# Changes to a nanobody designed against a helix-turn-helix protein

The target was a helix-turn-helix domain-containing protein from Halobacteriaceae.

Target sequence: MRRVVSGVFEATFRVAGDSPYAAATAGTDATITLWCTDHRDLLRVGAGADSLAVDAVRDAVGVAAETTSEGDRLLVTETCLRDTIAGVEAPIADAGCVVVPPITYAGGARVVHVLALDAGDLADAYRALGERFDVDVLEKRERAPSLASRSPVPPDVSLTPRQRAVFTAAYDGGYYEQPRRTTVAEIADGIGIDRRTAGEHLRKAEAKLVDAAVAAGFA

Starting nanobody, numbered sequentially along the chain: QVQLQESGGGLVQAGGSLRLSCAASGSTFRNDSVGWYRQAPGKEREFVAGITKDGRTNYADSVKGRFTISRDNAKNTVYLQMNSLKPEDTAVYYCAVGFNSRRFSRNFTESLMLYWGQGTQVTVSS

Computed backbone of the complex, before any changes:
């Protein structure tokens, strides 16, 4: 069925729960980045990965090939994850939306970029995901219908475990809101480190993220 | 399709209390942020109070300390307890359900609201 479209609607969802890849990243600094194909997935298992993340992949879908590049492991799977266990792809597709790869697993959750040509379809995808998962929106945008390929896929940023922990606490606590809803001291207390150390980690994480944004052409 | 029904509005004397309810049908909203908004005649709609899926709340300065928002996910209902009402609280009150944003301050922006109720009139006499 074809529709007359008025724009391109995009959302980035954080989806927690019910994934072996997400579970393998929980409480660690491991990341898994997934590009889905017809028959196999390409995975990058990032810095800080341990055997649990690679074992989770092997147990879920099998590993057909593996190599290591600059500390990251690249895996080609035997089967696609969406064919074996609860994925986000089917509910999103059933709602009339498209998943824009890659899917990133970190901190016990997955980040999924979704594209729709109808705002109602995007709402439907959110509803469907929420029936099975704990879902938050990270970004929502409407664009004029032109080049959907301009949808931002966040650049890959290699934060250390401590940088990621402090930055995540800052973000969740409202440090980047106007007005701010937390302080570096409160973030430090919540994590159990001293304020100066939390501040240093936060500044380093920010610098890495800004560098990545400039490299992606945002500046 | 989600439908929202507000109830509990009416006429009340200044200093009085009302409790508004917003019930959803057609889907649950346990994964959603819910906000209350109001619109007085001749004015733009304004934010009153909001509650995230995990129970974090925000209030407009004009109602802080007087209004309390709560949610009962089992009943698919959100409540707005309004105490110490003033004539300037007179408005049509709307509930809205929307995306739950990980960025707390975004949760109650109108751009994230997906469904709106029909509204209930609250009139506070002096």
């Amino acid at each position: 069925m074809r529709r007359v479209v008025s724009g391109v609607f995009e959302a980035t969802f954080r989806v927690a729960g019910d994934s072996p890849y997400a579970a393998a990243t929980a409480g660690t600094d491991a990341t898994i980045t997934l590009w889905c194909t017809d028959h196999r997935d390409l995975l990058r298992v990032g810095a800080g990965a341990d055997s649990l993340a690679v074992d989770a992949v092997r147990d879920a879908v099998g590993v057909a090939a593996e190599t290591t590049s600059e500390g990251d492991r690249l895996l080609v799977t035997e089967t696609c994850l969406r064919d074996t266990i609860a994925g986000v792809e089917a509910p999103i597709a059933d709602a009339g939306c498209v998943v824009v790869p890659p899917i990133t697993y970190a901190g016990g959750a997955r980040v999924v970029h979704v594209l729709a040509l109808d705002a109602g379809d995007l709402a439907d995808a959110y509803r469907a995901l929420g029936e099975r998962f704990d879902v938050d929106v990270l970004e929502k945008r409407e664009r004029a219908p032109s080049l959907a390929s301009r949808s931002p896929v966040p650049p890959d940023v290699s934060l250390t475990p401590r940088q990621r922990a402090v930055f995540t606490a800052a973000y969740d606590g409202g440090y980047y809101e106007q007005p701010r809803r937390t302080t570096v001291a409160e973030i430090a207390d919540g994590i159990g480190i001293d304020r100066r150390t939390a501040g240093e980690h936060l500044r380093k994480a920010e610098a890495k993220l800004v560098d990545a944004a400039v490299a992606a052409g945002f500046a | 399709q989600v439908q929202l029904q507000e109830s509990g509005g009416g006429l009340v004397q200044a200093g009085g209390s009302l409790r508004l309810s917003c019930a959803a049908s057609g889907s649950t909203f346990r994964n959603d942020s819910v906000g209350w908004y109001r619109q007085a005649p001749g004015k733009e709609r304004e934010f009153v109070a909001g509650i995230t899926k995990d129970g974090r709340t925000n209030y407009a300065d004009s109602v802080k300390g007087r209004f309390t928002i709560s949610r009962d996910n089992a009943k698919n209902t959100v409540y707005l307890q309004m105490n110490s009402l003033k004539p300037e609280d007179t408005a049509v009150y709307y509930c809205a359900v929307g995306f739950n944003s990980r960025r707390f301050s975004r949760n109650f922006t109108e751009s994230l609201m997906l469904y709106w109720g029909q509204g209930t009139q609250v009139t506070v006499s002096s």

Every structure here, and every gain, loss or tie in binding, was computed rather than measured.

## R102->D

The model suggested that R102->D, in the binder's CDR3, loosened binding compared with the starting design, the first baseline. The arginine had lain against target R14, D136 and L138, made a salt bridge with D172 and shared a backbone hydrogen bond with V137. The candidate could not be placed reliably, perhaps because its new negative charge was repelled by those target aspartates. R102 stayed.

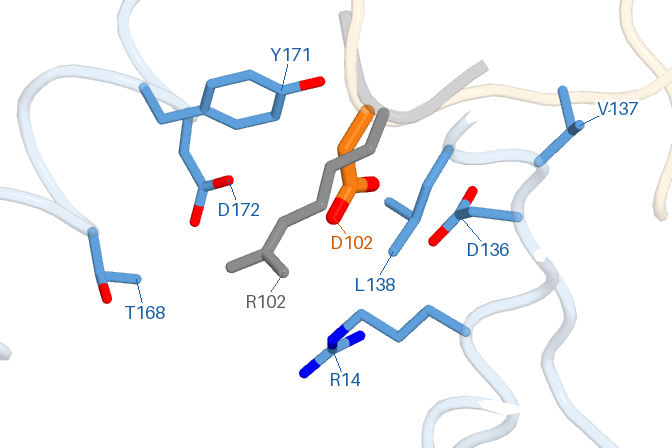
R102->D overlaid on the earlier pose near target R14, D136, L138 and D172, with the old side chain gray, the new one orange and target residues blue. Dashes in these pictures mark polar contacts in a single prediction; only those that persist from model to model count as bonds in the text.

## N100->S

With N100->S in CDR3, the binder was predicted to bind less readily. The asparagine's side chain had hydrogen-bonded to target D136, and its backbone to target Y126 and V137. No dependable pose emerged for the candidate, which was dropped. Serine is polar too, but may have been too short to stand in for the amide.

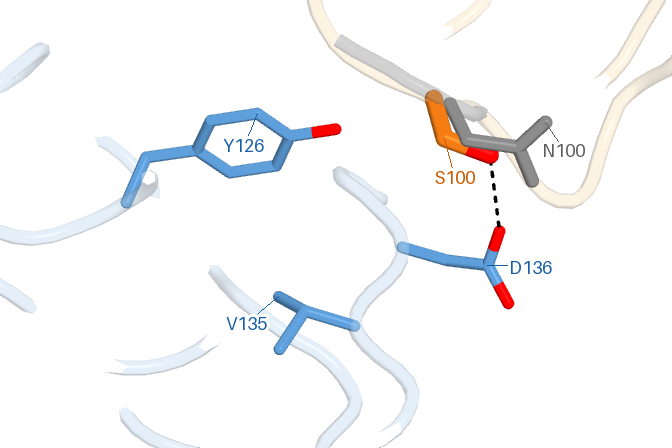
N100->S beside target Y126, V135 and D136.

## L112->W

Once L112->W was made in CDR3, the binder was expected to grip more tightly. Leucine had rested against target K140 alone, while tryptophan also reached V137, plausibly because its broad ring covered more nonpolar surface.

Elsewhere, binder S27, R30 and S101 gained hydrogen bonds to target R127, G130 and V137, respectively. Binder F99 lost touch with target F13, and binder R102 lost its backbone bond to V137. This candidate became the baseline.

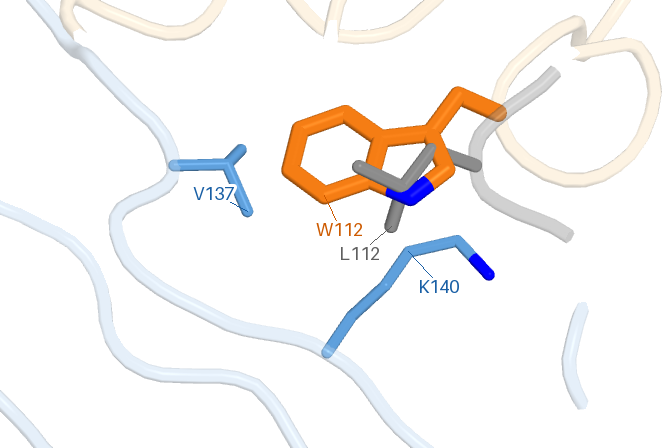
L112->W beside target V137 and K140.

## R102->H

Predicted affinity after R102->H was essentially unchanged. In the baseline, the arginine lay against target D136 and R14, close to the latter's like charge. Histidine instead touched target L138 and D172, hydrogen-bonding to D172. Set beside the aspartate result, this suggested that the position could do without a full positive charge but disliked a negative one. The baseline kept R102.

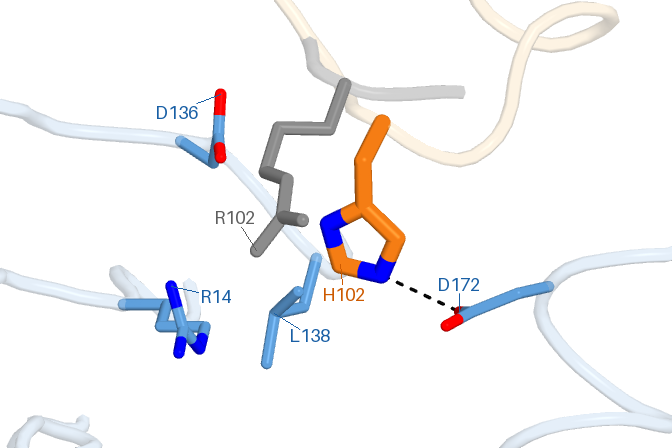
R102->H among target R14, D136, L138 and D172.

## Y115->H

The modeled complex suggested that Y115->H, at the end of CDR3, made little difference to binding. Histidine kept the tyrosine's packing against target R127 and added a hydrogen bond to it, while binder S27 lost its own bond to that arginine. The gain and loss may have canceled, and Y115 remained.

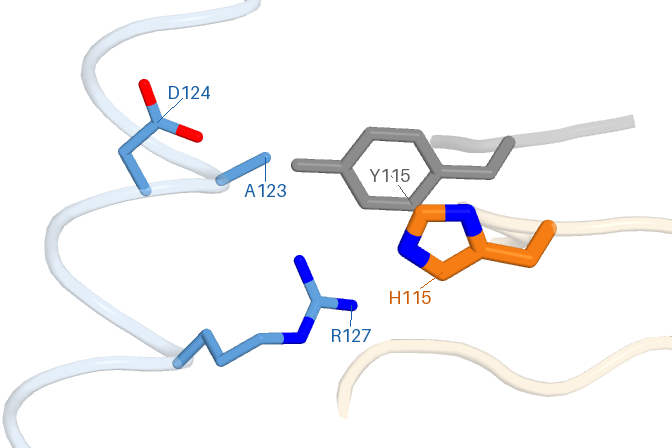
Y115->H near target A123, D124 and R127.

## V97->I and Y115->Q

Carrying V97->I and Y115->Q in CDR3, the binder was predicted to bind much as before. V97 had no lasting contact with the target, and isoleucine only grazed target R127. Glutamine gave up the tyrosine's packing on R127, and binder S27 and T28 lost their hydrogen bonds to it. These contacts appeared dispensable, although one change could have masked the other. Neither was kept.

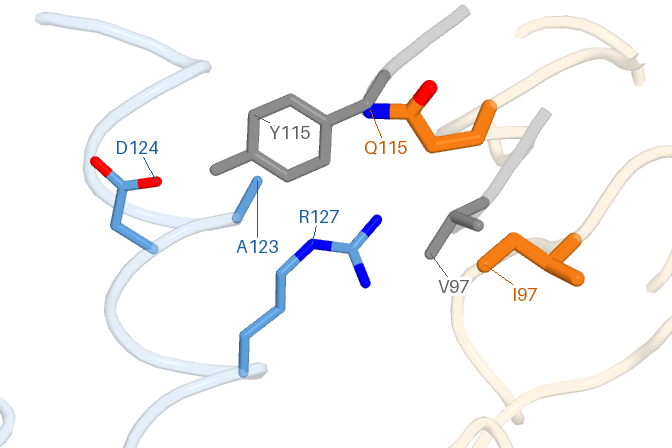
V97->I and Y115->Q near target A123, D124 and R127.

## R103->G

With R103->G in CDR3, the computed grip was about as tight as the baseline's. The arginine had leaned on target Y171 and hydrogen-bonded to it, whereas glycine made no consistent contact. Losing a whole side chain at so little cost suggested that this contact was peripheral. The baseline stood.

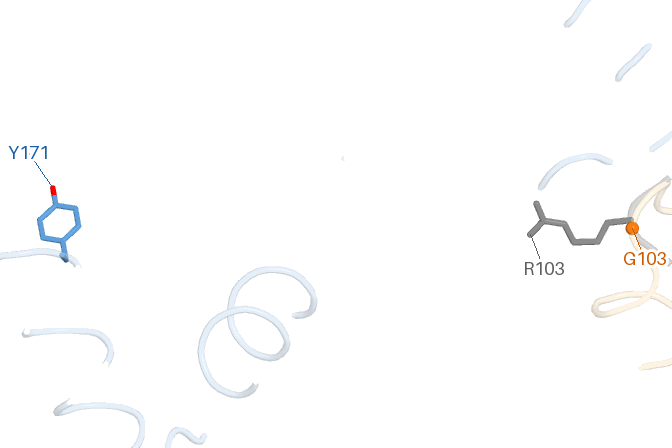
R103->G beside target Y171.

## N31->D

Predicted affinity following N31->D, in CDR1, was far lower. The asparagine had hydrogen-bonded through its side chain to the backbone of target V135, and through its own backbone to target Y126. The candidate had no trustworthy pose and was discarded. Aspartate has nearly the same shape, but it cannot donate a side-chain hydrogen bond and would bring a negative charge near target D134. Either could explain the loss.

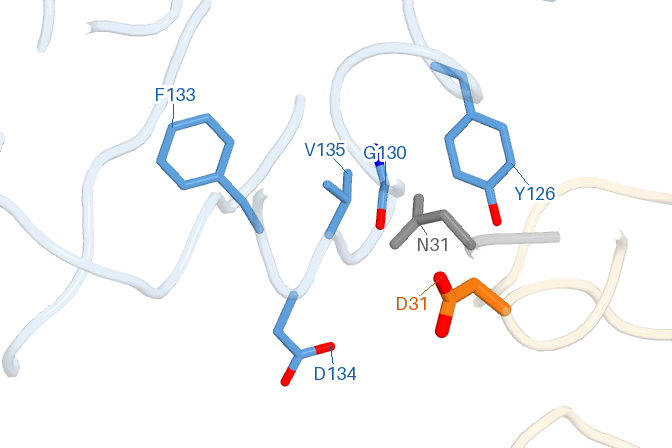
N31->D among target Y126, G130, F133, D134 and V135.

## F99->V

The model suggested that F99->V, in CDR3, greatly loosened binding. The phenyl ring had sat between target A123 and Y126 on a helix and V137 and K140 on a strand. With valine, the binder could not be positioned reliably. A short, branched side chain probably could not span that space, despite being hydrophobic. F99 stayed.

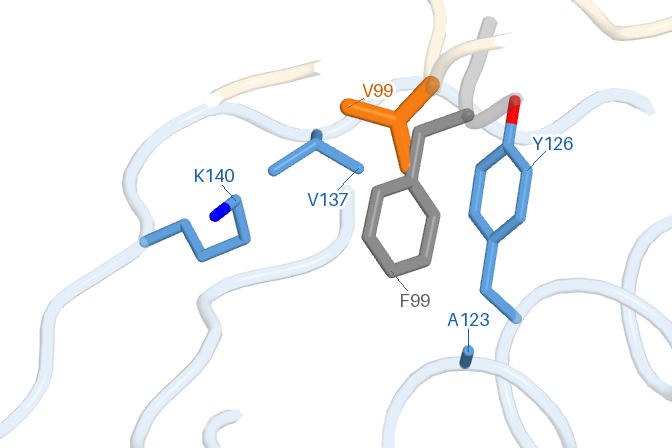
F99->V among target A123, Y126, V137 and K140.

## F99->N and R106->S

Given F99->N and R106->S, both in CDR3, the binder was predicted to bind far less readily. Asparagine put a small polar group in the ring's largely nonpolar site, and serine removed the charge behind a salt bridge with target E139. No dependable pose resulted, and neither change was kept. The valine result made position 99 a likely cause, but R106->S was never tested alone.

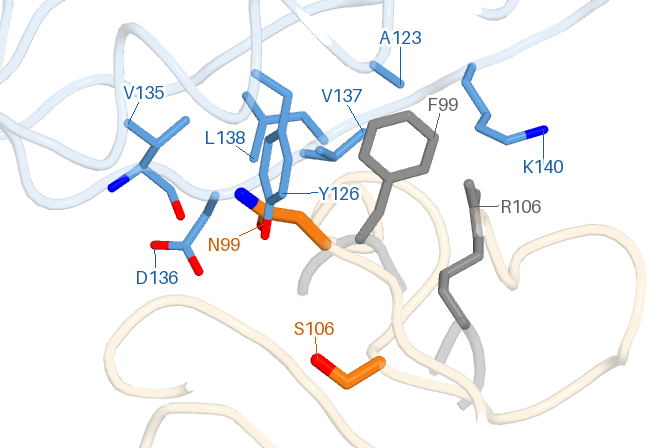
F99->N and R106->S overlaid on the earlier pose, with target A123, Y126, V137, L138 and K140.

## L114->Y

After L114->Y in CDR3, the binder was expected to hold the target more tightly. Leucine had packed against target A123 and Y126. Tyrosine kept that packing, extended it to R127 and hydrogen-bonded to the arginine as well. A ring with a polar tip seemed to suit this helix face, which mixes nonpolar and charged groups.

Binder R103 also came to rest on target E177, while binder D32 and S101 lost hydrogen bonds to target Y126 and V137, respectively. The candidate became the baseline.

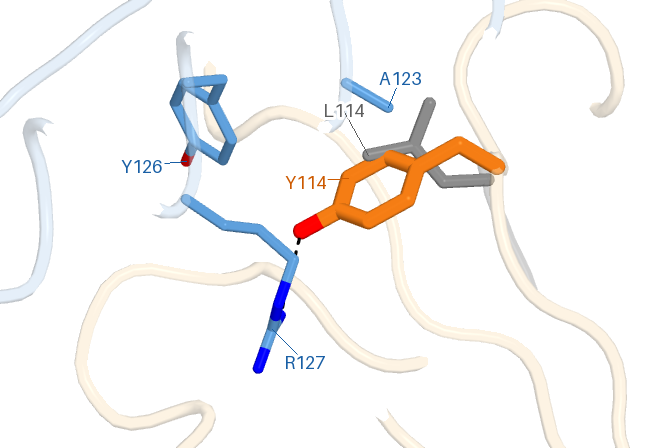
L114->Y beside target A123, Y126 and R127.

## N100->I

Computed affinity after N100->I was much lower. Isoleucine could not supply the asparagine's side-chain hydrogen bond to target D136, and the candidate had no reliable pose. Since polar serine had also done poorly, the amide's particular reach and geometry probably mattered, perhaps by steadying the binder's backbone against target Y126 and V137. N100 was retained.

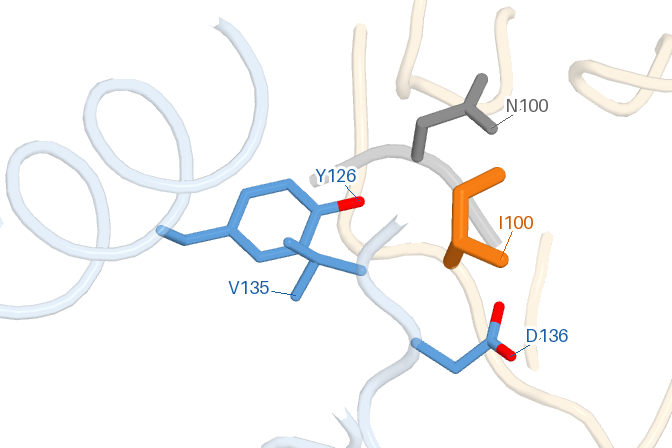
N100->I beside target Y126, V135 and D136.

## F99->Y and R103->P

The modeled complex suggested that F99->Y with R103->P tightened binding. Tyrosine preserved the ring's packing against target L122, A123, Y126, V137 and K140, and added a hydrogen bond to the backbone of A123. Proline gave up the arginine's contacts with target Y176 and E177 and only brushed V137 and L138.

Binder R102 gained a salt bridge with target D136 and recovered its backbone bond to V137. Binder S111 and Y114 lost hydrogen bonds to target K140 and R127, respectively. The new hydroxyl may have helped, as may a loop stiffened by proline, but neither change was isolated. Both entered the baseline.

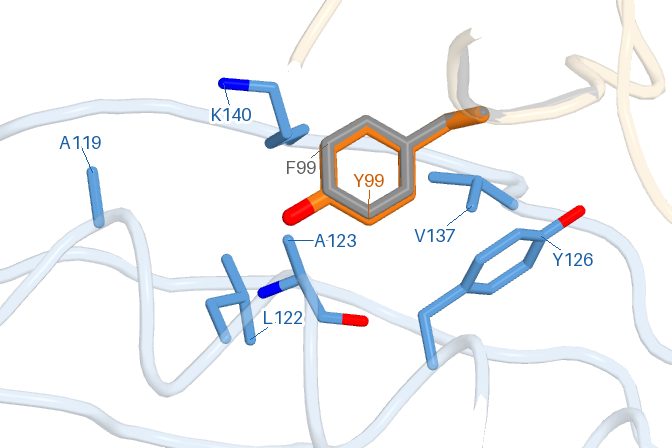
F99->Y among target A119, L122, A123, Y126, V137 and K140.

## S33->A

With S33->A in CDR1, the binder was predicted to bind about as before. Neither serine nor alanine stayed in contact with the target, so the hydroxyl apparently did little for the interface. Binder P103 picked up packing against target Y171 without a clear benefit, and the baseline kept S33.

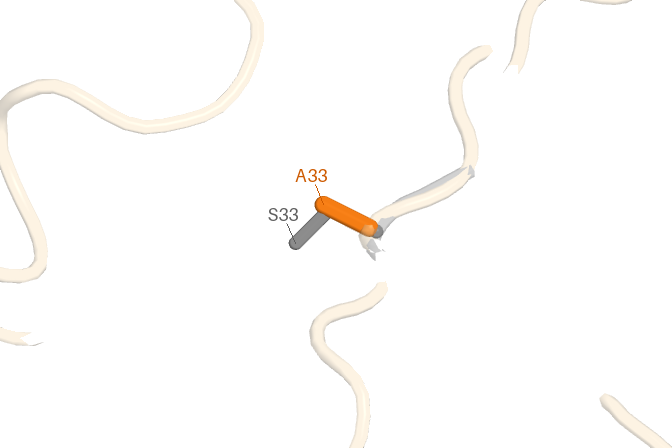
S33->A with the old binder overlaid on the new pose and no target residue close enough to draw.

## Y99->I and Y114->L

Once Y99->I and Y114->L were made, the expected grip was far looser. Isoleucine removed the ring wedged between the target's helix and strand, along with its hydrogen bond to target A123. Leucine replaced the ring that had reached target R127. The candidate could not be placed with any certainty and was dropped. Earlier baselines had tolerated L114, which pointed toward position 99, though both changes may have contributed.

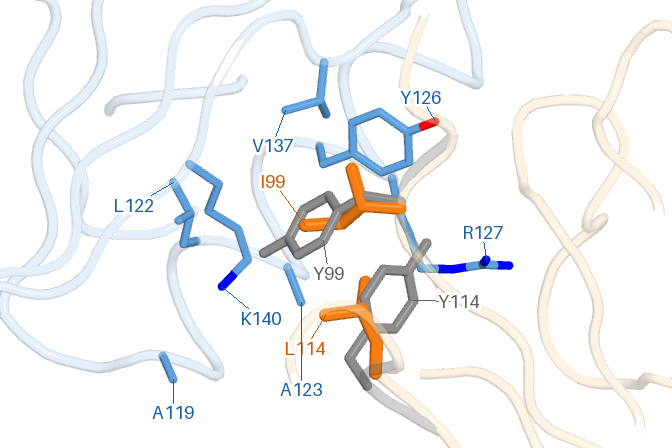
Y99->I and Y114->L overlaid on the earlier pose near target L122, A123, Y126, R127, V137 and K140.

## T52->S

Predicted affinity following T52->S, in CDR2, came out higher. Neither residue made a persistent contact with the target, so the contacts did not explain the gain. Removing a methyl group might have affected neighboring binder K53, which formed salt bridges with target D134 and D136, but that is speculation. The candidate became the baseline.

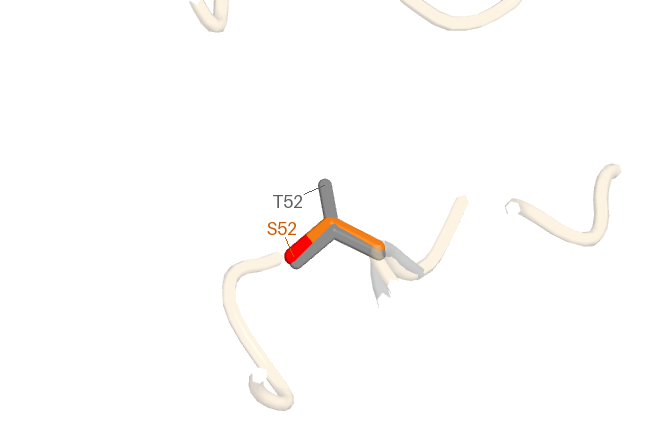
T52->S with the old binder overlaid on the new pose and no target residue near enough to show.

## Y99->L

The model suggested that Y99->L loosened binding sharply. Leucine still touched target Y126, V137 and K140, but lost the tyrosine's packing against L122 and A123 and its hydrogen bond to A123. Binder N31 also shifted, trading a side-chain bond to target Y126 and packing on V135 for bonds to the backbone of G130 and F133. Even a sizable aliphatic side chain apparently could not fill this site as a ring did, and Y99 stayed.

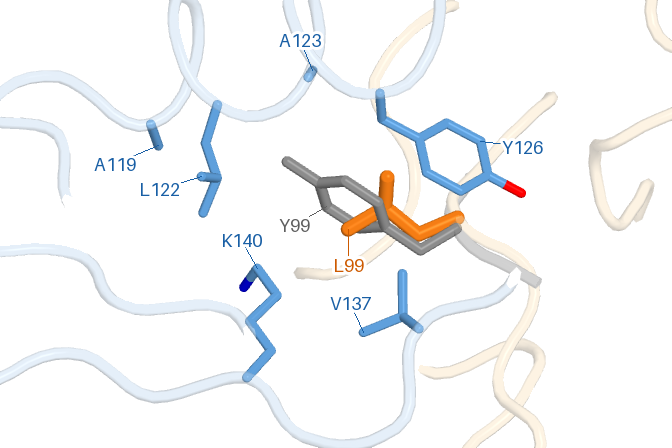
Y99->L among target A119, L122, A123, Y126, V137 and K140.

## The final design and what the target wants

The best design carried T52->S, F99->Y, R103->P, L112->W and L114->Y. It was predicted to bind far better than the starting nanobody, with moderate confidence in the modeled interface.

Final sequence: QVQLQESGGGLVQAGGSLRLSCAASGSTFRNDSVGWYRQAPGKEREFVAGISKDGRTNYADSVKGRFTISRDNAKNTVYLQMNSLKPEDTAVYYCAVGYNSRPFSRNFTESWMYYWGQGTQVTVSS

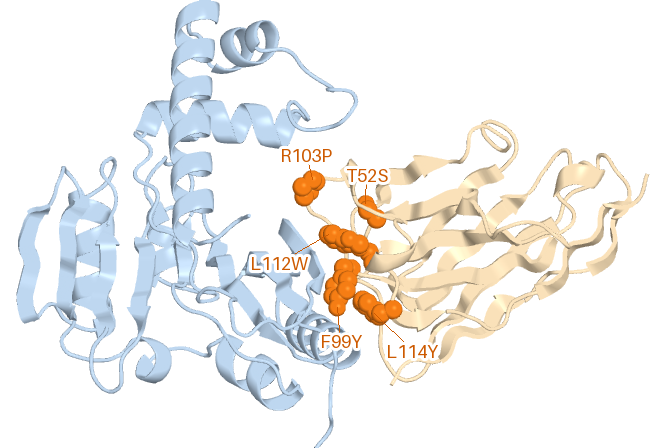
The whole final complex, with the target pale blue, the binder pale orange and side chains that differ from the start as orange spheres.

The predictions favored aromatic side chains across the target's helix around Y126 and the adjoining strand around V137. Binder position 99 called for phenylalanine or tyrosine between the two, and every candidate without a ring there fared far worse. Tryptophan at binder 112, over target V137 and K140, and tyrosine at binder 114, along target A123, Y126 and R127, each improved predicted binding.

They also favored asparagine at binder 31 and 100, hydrogen-bonding to the target strand at V135 and D136. Binder 102 accepted arginine or histidine. The salt bridges from binder D32 to target R127, and from binder K53 to target D134 and D136, were present in the starting and final models but never tested. Binder 33, 103 and 115 looked more forgiving, and serine was preferred to threonine at 52 for unclear reasons.

On these predictions, the things to avoid were a nonaromatic residue at binder 99, serine or isoleucine at 100, and a negative charge at 31 or 102, near the target's aspartates.